Student: The target chain ends in an arginine. Does the binder reach it?

Tutor: Yes. The target is a bacterial MarR-type helix-turn-helix protein, and that arginine borders a site rich in acidic side chains. All structures and outcomes here are computed, so experiments might disagree.

Student: Here is the target: MEDSYPQLALDQQICLPLYAASRAVTRRYADLLGEVSLTYPQYLCLLALWEADGPLGVGDLGTLLHLDSGTLTPLLKRMESAGLVTRARDTVDERRVLISLTDGGWRLRDRVADVPARLVEGMGMSERDGRALRDLLDRLIAELER

And the starting binder: MSPREIKRENNRKFLALVRDFKKRKKKGLSSEELERFKNEFKELNKHLKPTSAFYHVARIYILLLERLIAEQ

Folding the sequences together gives this model.
């Protein structure tokens, strides 16, 4: 009777809905991206590369995506094998590997252009609520990564 | 410079600043260095569009630096 730990109750675990929401978003993207044979992390890499409009180091991708090199390297090797990117050592700093889009990687952008709208259709979240959620997540990331 | 070239240059400056910050953070940063990095990220962020992934990551670094400075 005296052994109750209310802080250990499952409904007190504020990070459980965060974990569950992340998994649900990943499944939704797997559905949306299946036609182009992309995983969600590969799609995120392409979004970063399309926006940068130039080569990115593996570390730069990690910065933009909050992923470490151990996660990114096998992912990028698969993307290279699929003809979406090239990987080459930086001639200025040989410790860096630069990732560049191929023509195939650029053309894939047109094939997924409707994915953001289709995701939003399935989420049912207002623009205001989306911005508020983004702000809270950015603050959490900053706190945990300090 | 064209708008496209300015955007690329600002993105490149941002990524270089992050790399420098991470390298220096591993060695330890003084209060003065933390304030300098925060100000540099803030200045760069003025030139990034709010719809940009670079803008949002820059904001995260500014928030992170505010927390580190508060711990002084």
């Amino acid at each position: 009777m005296e052994d109750s730990y209310p802080q250990l109750a499952l409904d007190q675990q504020i990070c459980l809905p965060l974990y569950a929401a992340s998994r649900a978003v990943t499944r939704r993207y797997a559905d949306l991206l299946g036609e182009v044979s992309l995983t969600y992390p590969q799609y995120l890499c392409l979004l970063a590369l399309w926006e940068a409009d130039g080569p990115l180091g593996v570390g730069d991708l990690g910065t933009l995506l909050h992923l470490d090199s151990g996660t990114l390297t096998p992912l990028l090797k698969r993307m290279e094998s699929a003809g979406l990117v090239t990987r080459a050592r930086d001639t200025v700093d040989e410790r860096r590997v630069l990732i560049s889009l191929t023509d195939g990687g650029w053309r894939l952008r047109d094939r997924v252009a409707d994915v953001p709208a289709r995701l939003v259709e399935g989420m049912g979240m207002s623009e205001r609520d989306g911005r508020a959620l983004r702000d809270l997540l950015d603050r959490l990331i900053a706190e945990l990564e300090r | 410079m064209s708008p496209r070239e300015i955007k690329r240059e600002n993105n490149r400056k941002f990524l270089a600043l992050v790399r420098d910050f991470k390298k220096r953070k591993k060695k330890g940063l003084s209060s003065e260095e933390l304030e300098r990095f925060k100000n540099e990220f803030k200045e760069l962020n003025k030139h990034l569009k709010p719809t940009s992934a670079f803008y949002h990551v820059a904001r995260i670094y500014i928030l992170l630096l505010e927390r580190l400075i508060a711990e002084q």

How do they meet?

Tutor: The binder's first helix runs past target D53, D60 and T63. Its third covers target E51, L64 and the stretch from R134 to R146. Each mutant is compared with the parent, the best binder so far.

Student: Does binding get worse or better with I60R+Y61I?

Tutor: Worse, the prediction says. Binder R60 gains a salt bridge to target D138, but leaves A142 and brings positive charge near R134. Binder I61 loses a faint touch on target T63. The partly hydrophobic patch under position 60 may prefer isoleucine.

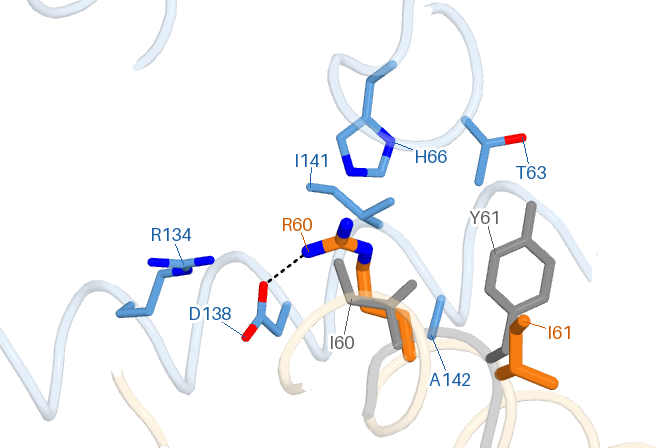
I60R+Y61I near target H66, R134, D138 and A142, with old side chains gray, new ones orange and target residues blue. Dashes in these pictures mark polar contacts in a single prediction; the discussion ignores those that don't recur across predictions.

Student: Does R12Q+F54Y do anything to binding?

Tutor: Yes, it is predicted to strengthen it, and this becomes the parent. Binder Q12 grazes target P55 and L56, while binder Y54 keeps the packing on target E51 and L64 but leaves A52. Such small shifts don't explain the gain.

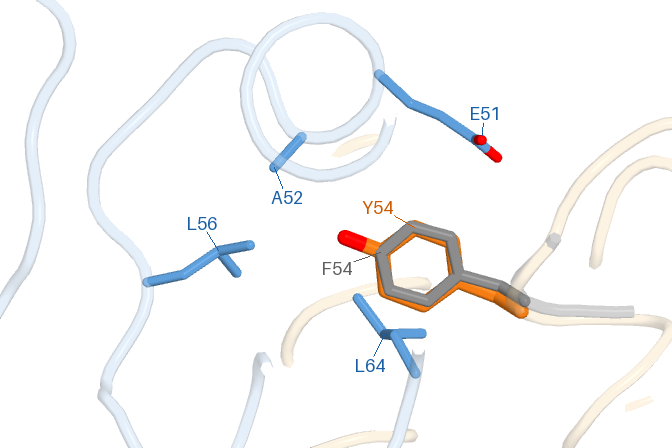
F54Y beside target E51, A52, L56 and L64.

Student: Would K25R+E71D be a gain or a loss?

Tutor: Neither, as modelled, so the parent stays. Binder R25 adds a hydrogen bond to the backbone of target E145, though binder L64 stops packing there. The shorter D71 still pairs with target R146, so either acid seems to serve.

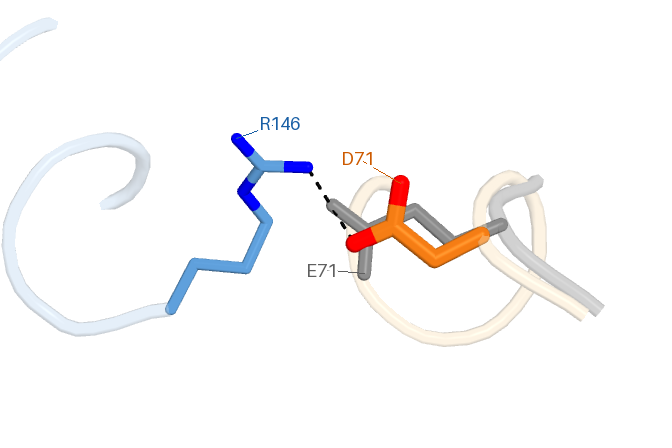
E71D beside target R146.

Student: Is K25R+L63Y worse or better?

Tutor: Most likely neither, going by the prediction. This time binder R25 only brushes the target's end. Binder Y63 lies against target R139 as leucine does, suggesting room for a ring.

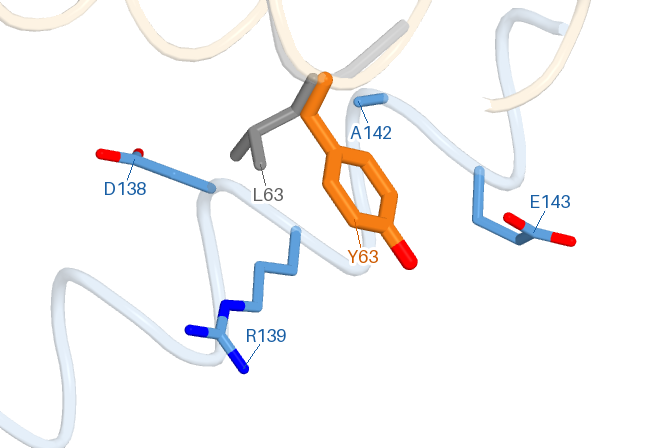
L63Y near target D138, R139, A142 and E143.

Student: Does R19Q+L63W affect binding?

Tutor: Yes, it weakens predicted binding. Binder Q19 trades a salt bridge with target D60 for a hydrogen bond to T63. Binder W63 spreads over target D138 and R139, and binder R59 loses its pairing with D138. The lost charge or added bulk could be responsible.

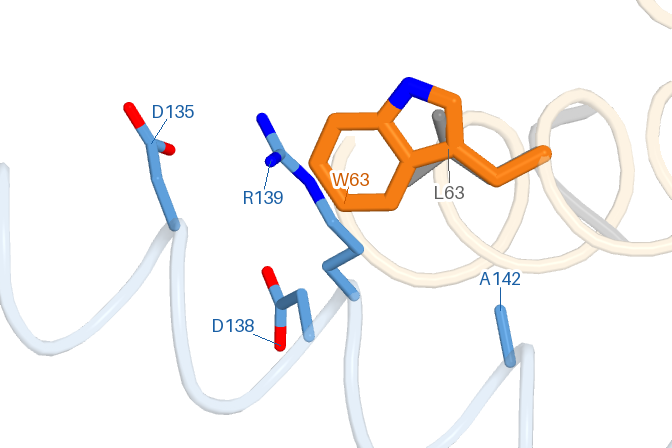
L63W near target D135, D138, R139 and A142.

Student: Is R59K+L63F a gain or a loss?

Tutor: Neither is expected. Binder K59 gives up both salt bridges, to target D135 and D138, while binder F63 covers target A142 as well as R139. Either the extra packing compensates or those bridges contribute little.

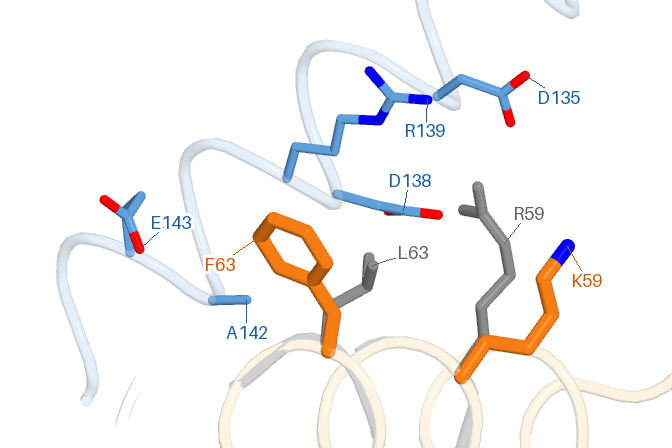
R59K+L63F near target D135, D138, R139 and A142.

Student: Does binding get worse or better with Q12G+A53E+L63D+L68I?

Tutor: Worse, in the model. Binder E53 swaps a backbone hydrogen bond to target E51 for a salt bridge to R134. Binder D63 stops packing on target R139, G12 touches nothing, and I68 stays on target R146. Binder R59 loses both bridges, perhaps distracted by the nearby aspartate, and glycine may loosen the first helix.

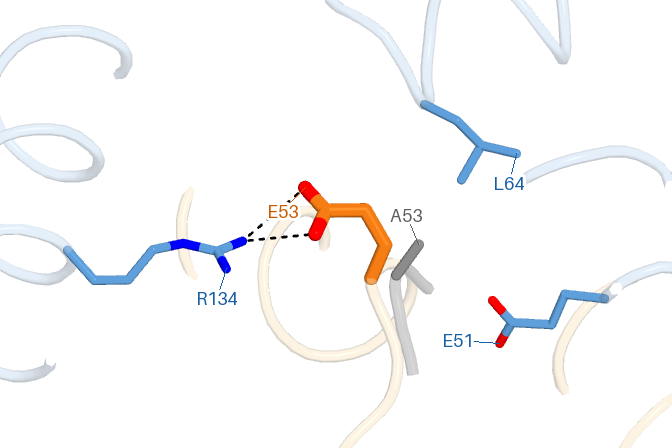
A53E near target E51, L64 and R134.

Student: Does V18F+K22N change anything?

Tutor: Yes, predicted binding weakens sharply. Binder F18 reaches beyond target T63 to D60 and L64, and binder L15 loses its hold on those two. The shorter N22 no longer hydrogen-bonds to target T63. The ring may be crowding out a neighbor that already fits.

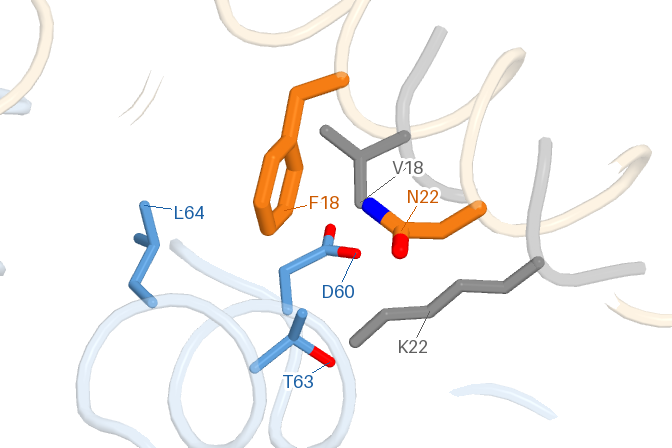
V18F+K22N near target D60, T63 and L64.

Student: Would R19Y+L68F be a gain or a loss?

Tutor: A large predicted loss. Binder Y19 gives up the salt bridge to target D60 and merely skims R95. Binder F68 still rests on target R146, so the missing charge is the more visible suspect.

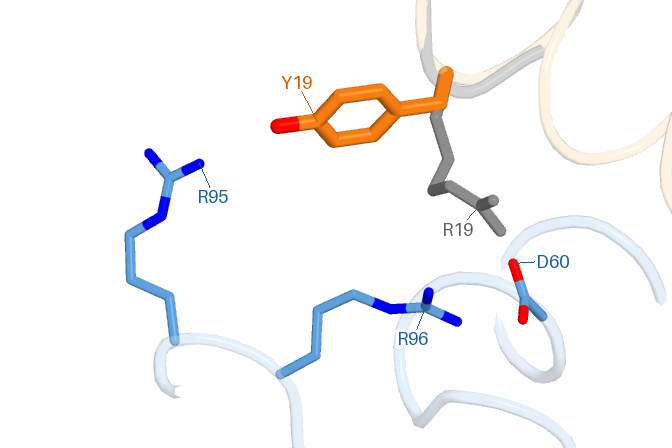
R19Y near target D60, R95 and R96.

Student: Is R4N+L15R+R59H+E71W worse or better?

Tutor: Far worse by prediction, with no reliable placement of the binder. The mutations remove side chains that pair with target D53, D135, D138 and R146, and put a charge where leucine packs on target D60 and L64. Any of these could contribute.

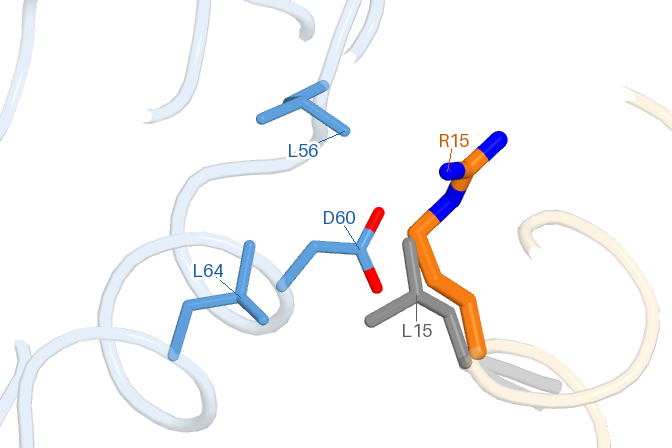
L15R near target L56, D60 and L64.

Student: Does K25R+Y54H+L64D+E71Q do anything to binding?

Tutor: Yes, the model has it weakening. Binder D64 loses most of leucine's packing on target A142, E145 and R146, plausibly because that surface wants a nonpolar partner. Binder Q71 and R25 make no lasting contact, and H54 keeps target L64 but leaves E51.

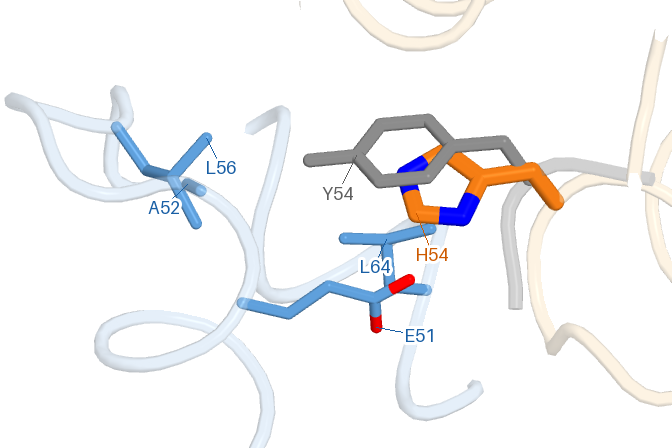
Y54H beside target E51, A52, L56 and L64.

Student: Is R8K+F14Q+S52K+L63F a gain or a loss?

Tutor: A heavy loss, as computed. Binder K8 replaces a salt bridge to target D53 with a backbone hydrogen bond. Binder Q14 loses a light touch on target T63, and K52 only grazes target E51. Binder F63 packs broadly and appears in an earlier neutral mutant, so suspicion falls on the other three.

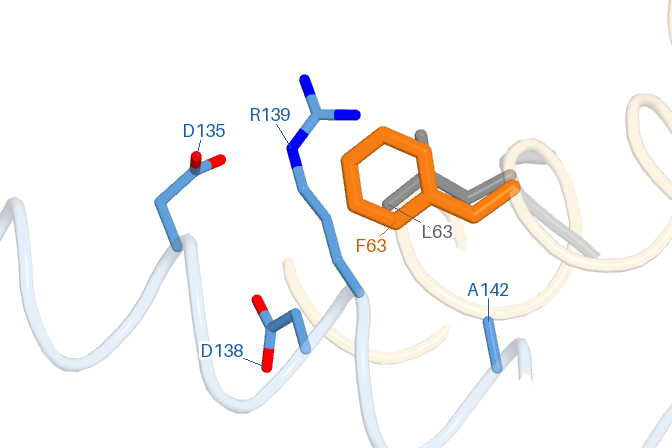
L63F near target D135, D138, R139 and A142.

Student: Does binding get worse or better with R19E+S52N+V57T+L64I?

Tutor: Much worse, the prediction says. Binder T57 and I64 keep their predecessors' partners, and N52 gains a hydrogen bond to target E51, though binder A53 loses one. Binder E19 lets go of target D60, which should repel an acid. That makes three replacements of R19 in poorer mutants, though never alone.

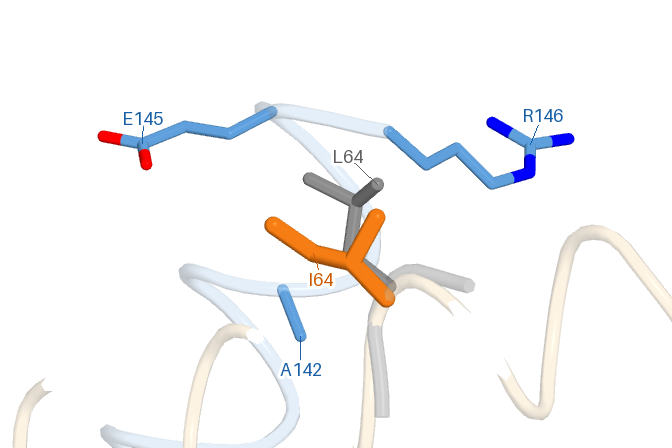
L64I beside target A142, E145 and R146.

Student: Does R19Y+K22R+R59N+L64N affect binding?

Tutor: Yes, it is expected to weaken it greatly. Binder R22 keeps the hydrogen bond to target T63, but Y19 and N59 lose their bridges to target D60, D135 and D138. Polar N64 hardly reaches target A142, E145 and R146, so both helices seem to lose grip.

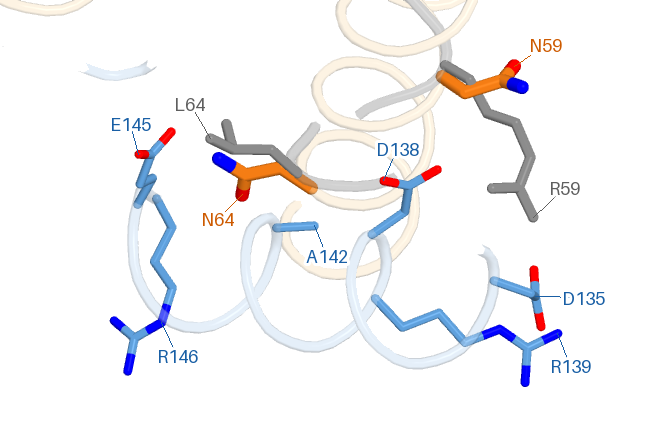
R59N+L64N near target D135, D138, A142, E145 and R146.

Student: Would R8K+I60P+Y61F+L63M be a gain or a loss?

Tutor: A large loss in the model. Binder K8 again lacks the bridge to target D53. Binder P60 loses target I141, and proline, having no backbone NH, probably strains the helix. Binder F61 settles on target T63, and M63 stays on target R139.

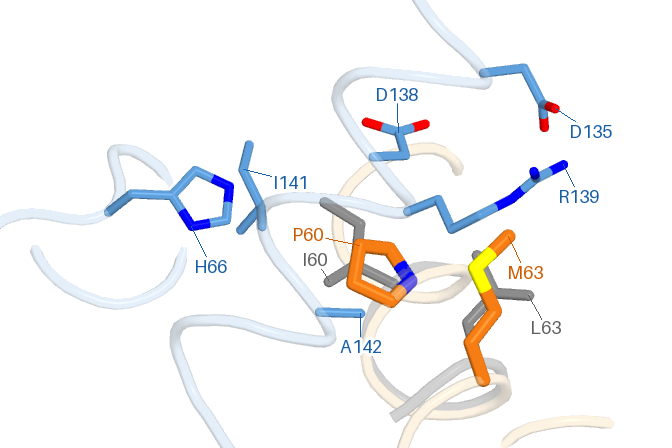
I60P+L63M near target D138, R139, I141 and A142.

Student: Is E9L+N11Q+K25R+Y61K worse or better?

Tutor: Better, by prediction, and it becomes the parent. Binder K61 forms a salt bridge with target E145, whose backbone takes a hydrogen bond from binder R25. Binder Q11 brushes target E51 and A52, L9 touches nothing, and binder R8 now bonds to the backbone of target A52 and P55. Holding E145 twice may help, but the R25 bond also appears in a neutral mutant, and no mutation here is isolated.

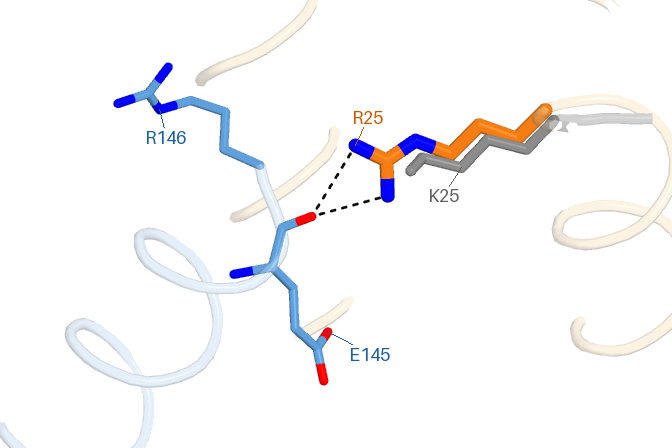
K25R beside target E145 and R146.

Student: Does R8V+L15K+Y54M+H56D do anything to binding?

Tutor: Yes, predicted binding drops steeply, and the binder has no dependable position. Valine cannot make R8's side-chain hydrogen bonds to target A52 and P55. Binder L15 and Y54, both packed on target L64, change together, as does H56 on target R134. The causes can't be separated.

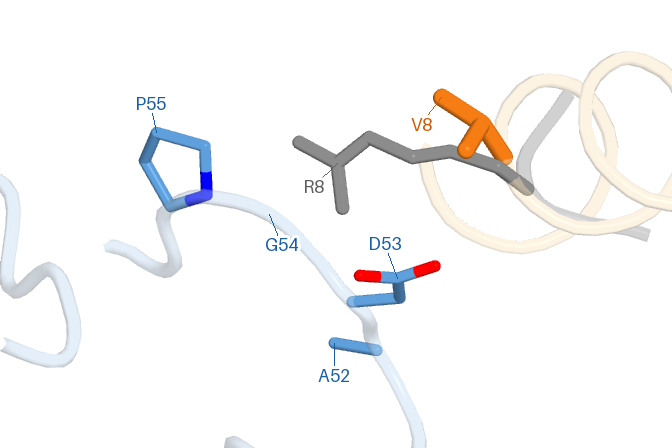
R8V laid onto the parent's pose, near target A52, D53, G54 and P55.

Student: Is K7I+R25K a gain or a loss?

Tutor: A predicted loss. Binder K25 drops the hydrogen bond to target E145, I7 loses a faint touch on target E51, and binder R8 releases target P55. Arginine's reach may matter in this parent, though K7I could be to blame.

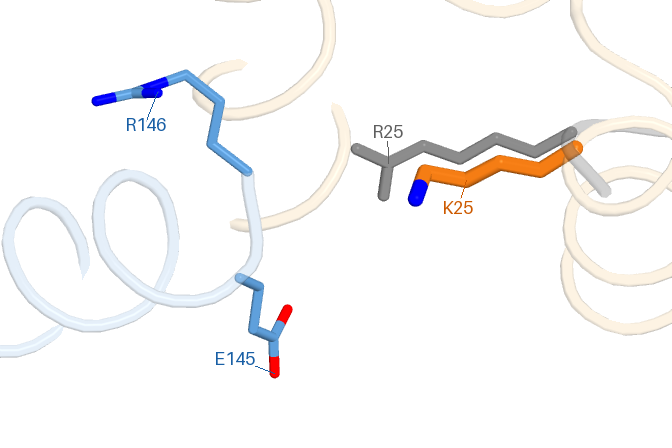
R25K beside target E145 and R146.

Student: Does binding get worse or better with R8A+K22R+L64A+E71Q?

Tutor: Worse, as modelled. Binder A8 loses the target's A52 to P55 stretch, and Q71 loses the bridge to target R146, while R22 still holds target T63. Binder A64 touches target A142 and R146 but leaves E145, as do binder R25 and K61. Both ends of the interface seem to loosen.

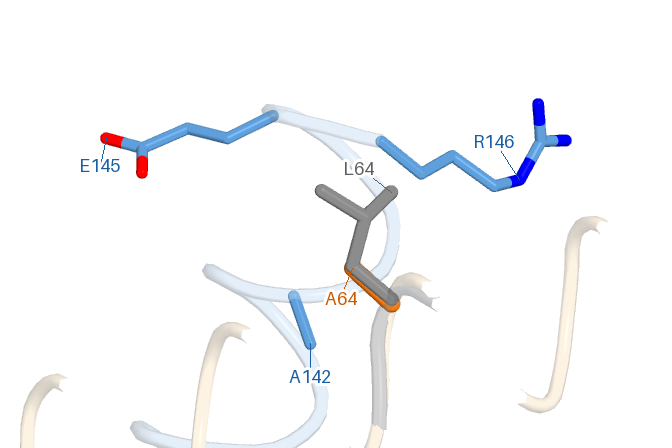
L64A beside target A142, E145 and R146.

Student: Which design comes out best overall?

Tutor: The one combining R12Q+F54Y with E9L+N11Q+K25R+Y61K. It is predicted to bind far better than the start, with a confidently modelled interface.

Its sequence is: MSPREIKRLNQQKFLALVRDFKKRRKKGLSSEELERFKNEFKELNKHLKPTSAYYHVARIKILLLERLIAEQ

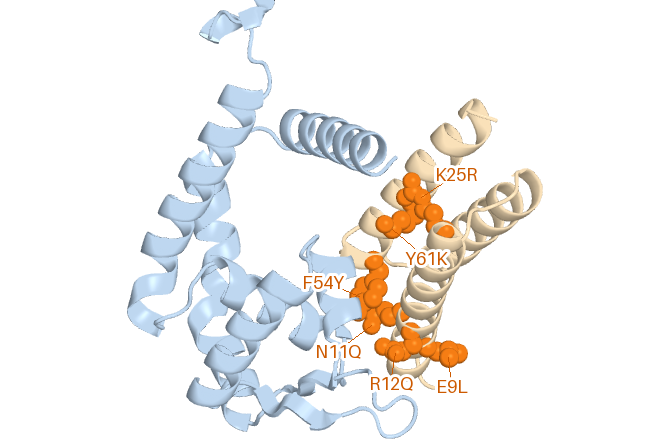
The final complex, with the target pale blue, the binder pale orange and side chains that differ from the start as orange spheres.

Student: So what does this target want from a binder?

Tutor: The predictions favor nonpolar packing bordered by matched charges, though mutations always come in groups, so each preference is an inference. The packing comes from binder L15 and an aromatic at 54 against target L64, compact V18 on target T63, and I60 and L64 along the target's last helix. Binder position 63 appears to accept leucine, phenylalanine or tyrosine.

Around these, they favor binder R8 at the target's A52 to P55 stretch, R19 facing target D60, and a long hydrogen-bond donor at 22 for target T63. Binder R25 and K61 suit target E145, and an acid at 71 suits target R146. Binder R4, R59 and R67 pair with further target acids, though R59's bridges can go without a net predicted loss.

They disfavor charges at binder 15 and 60, proline at 60, bulk at 18, short polar residues at 63 or 64, and giving up R8 or R19. A new salt bridge seems a poor trade when it costs packing that already fits.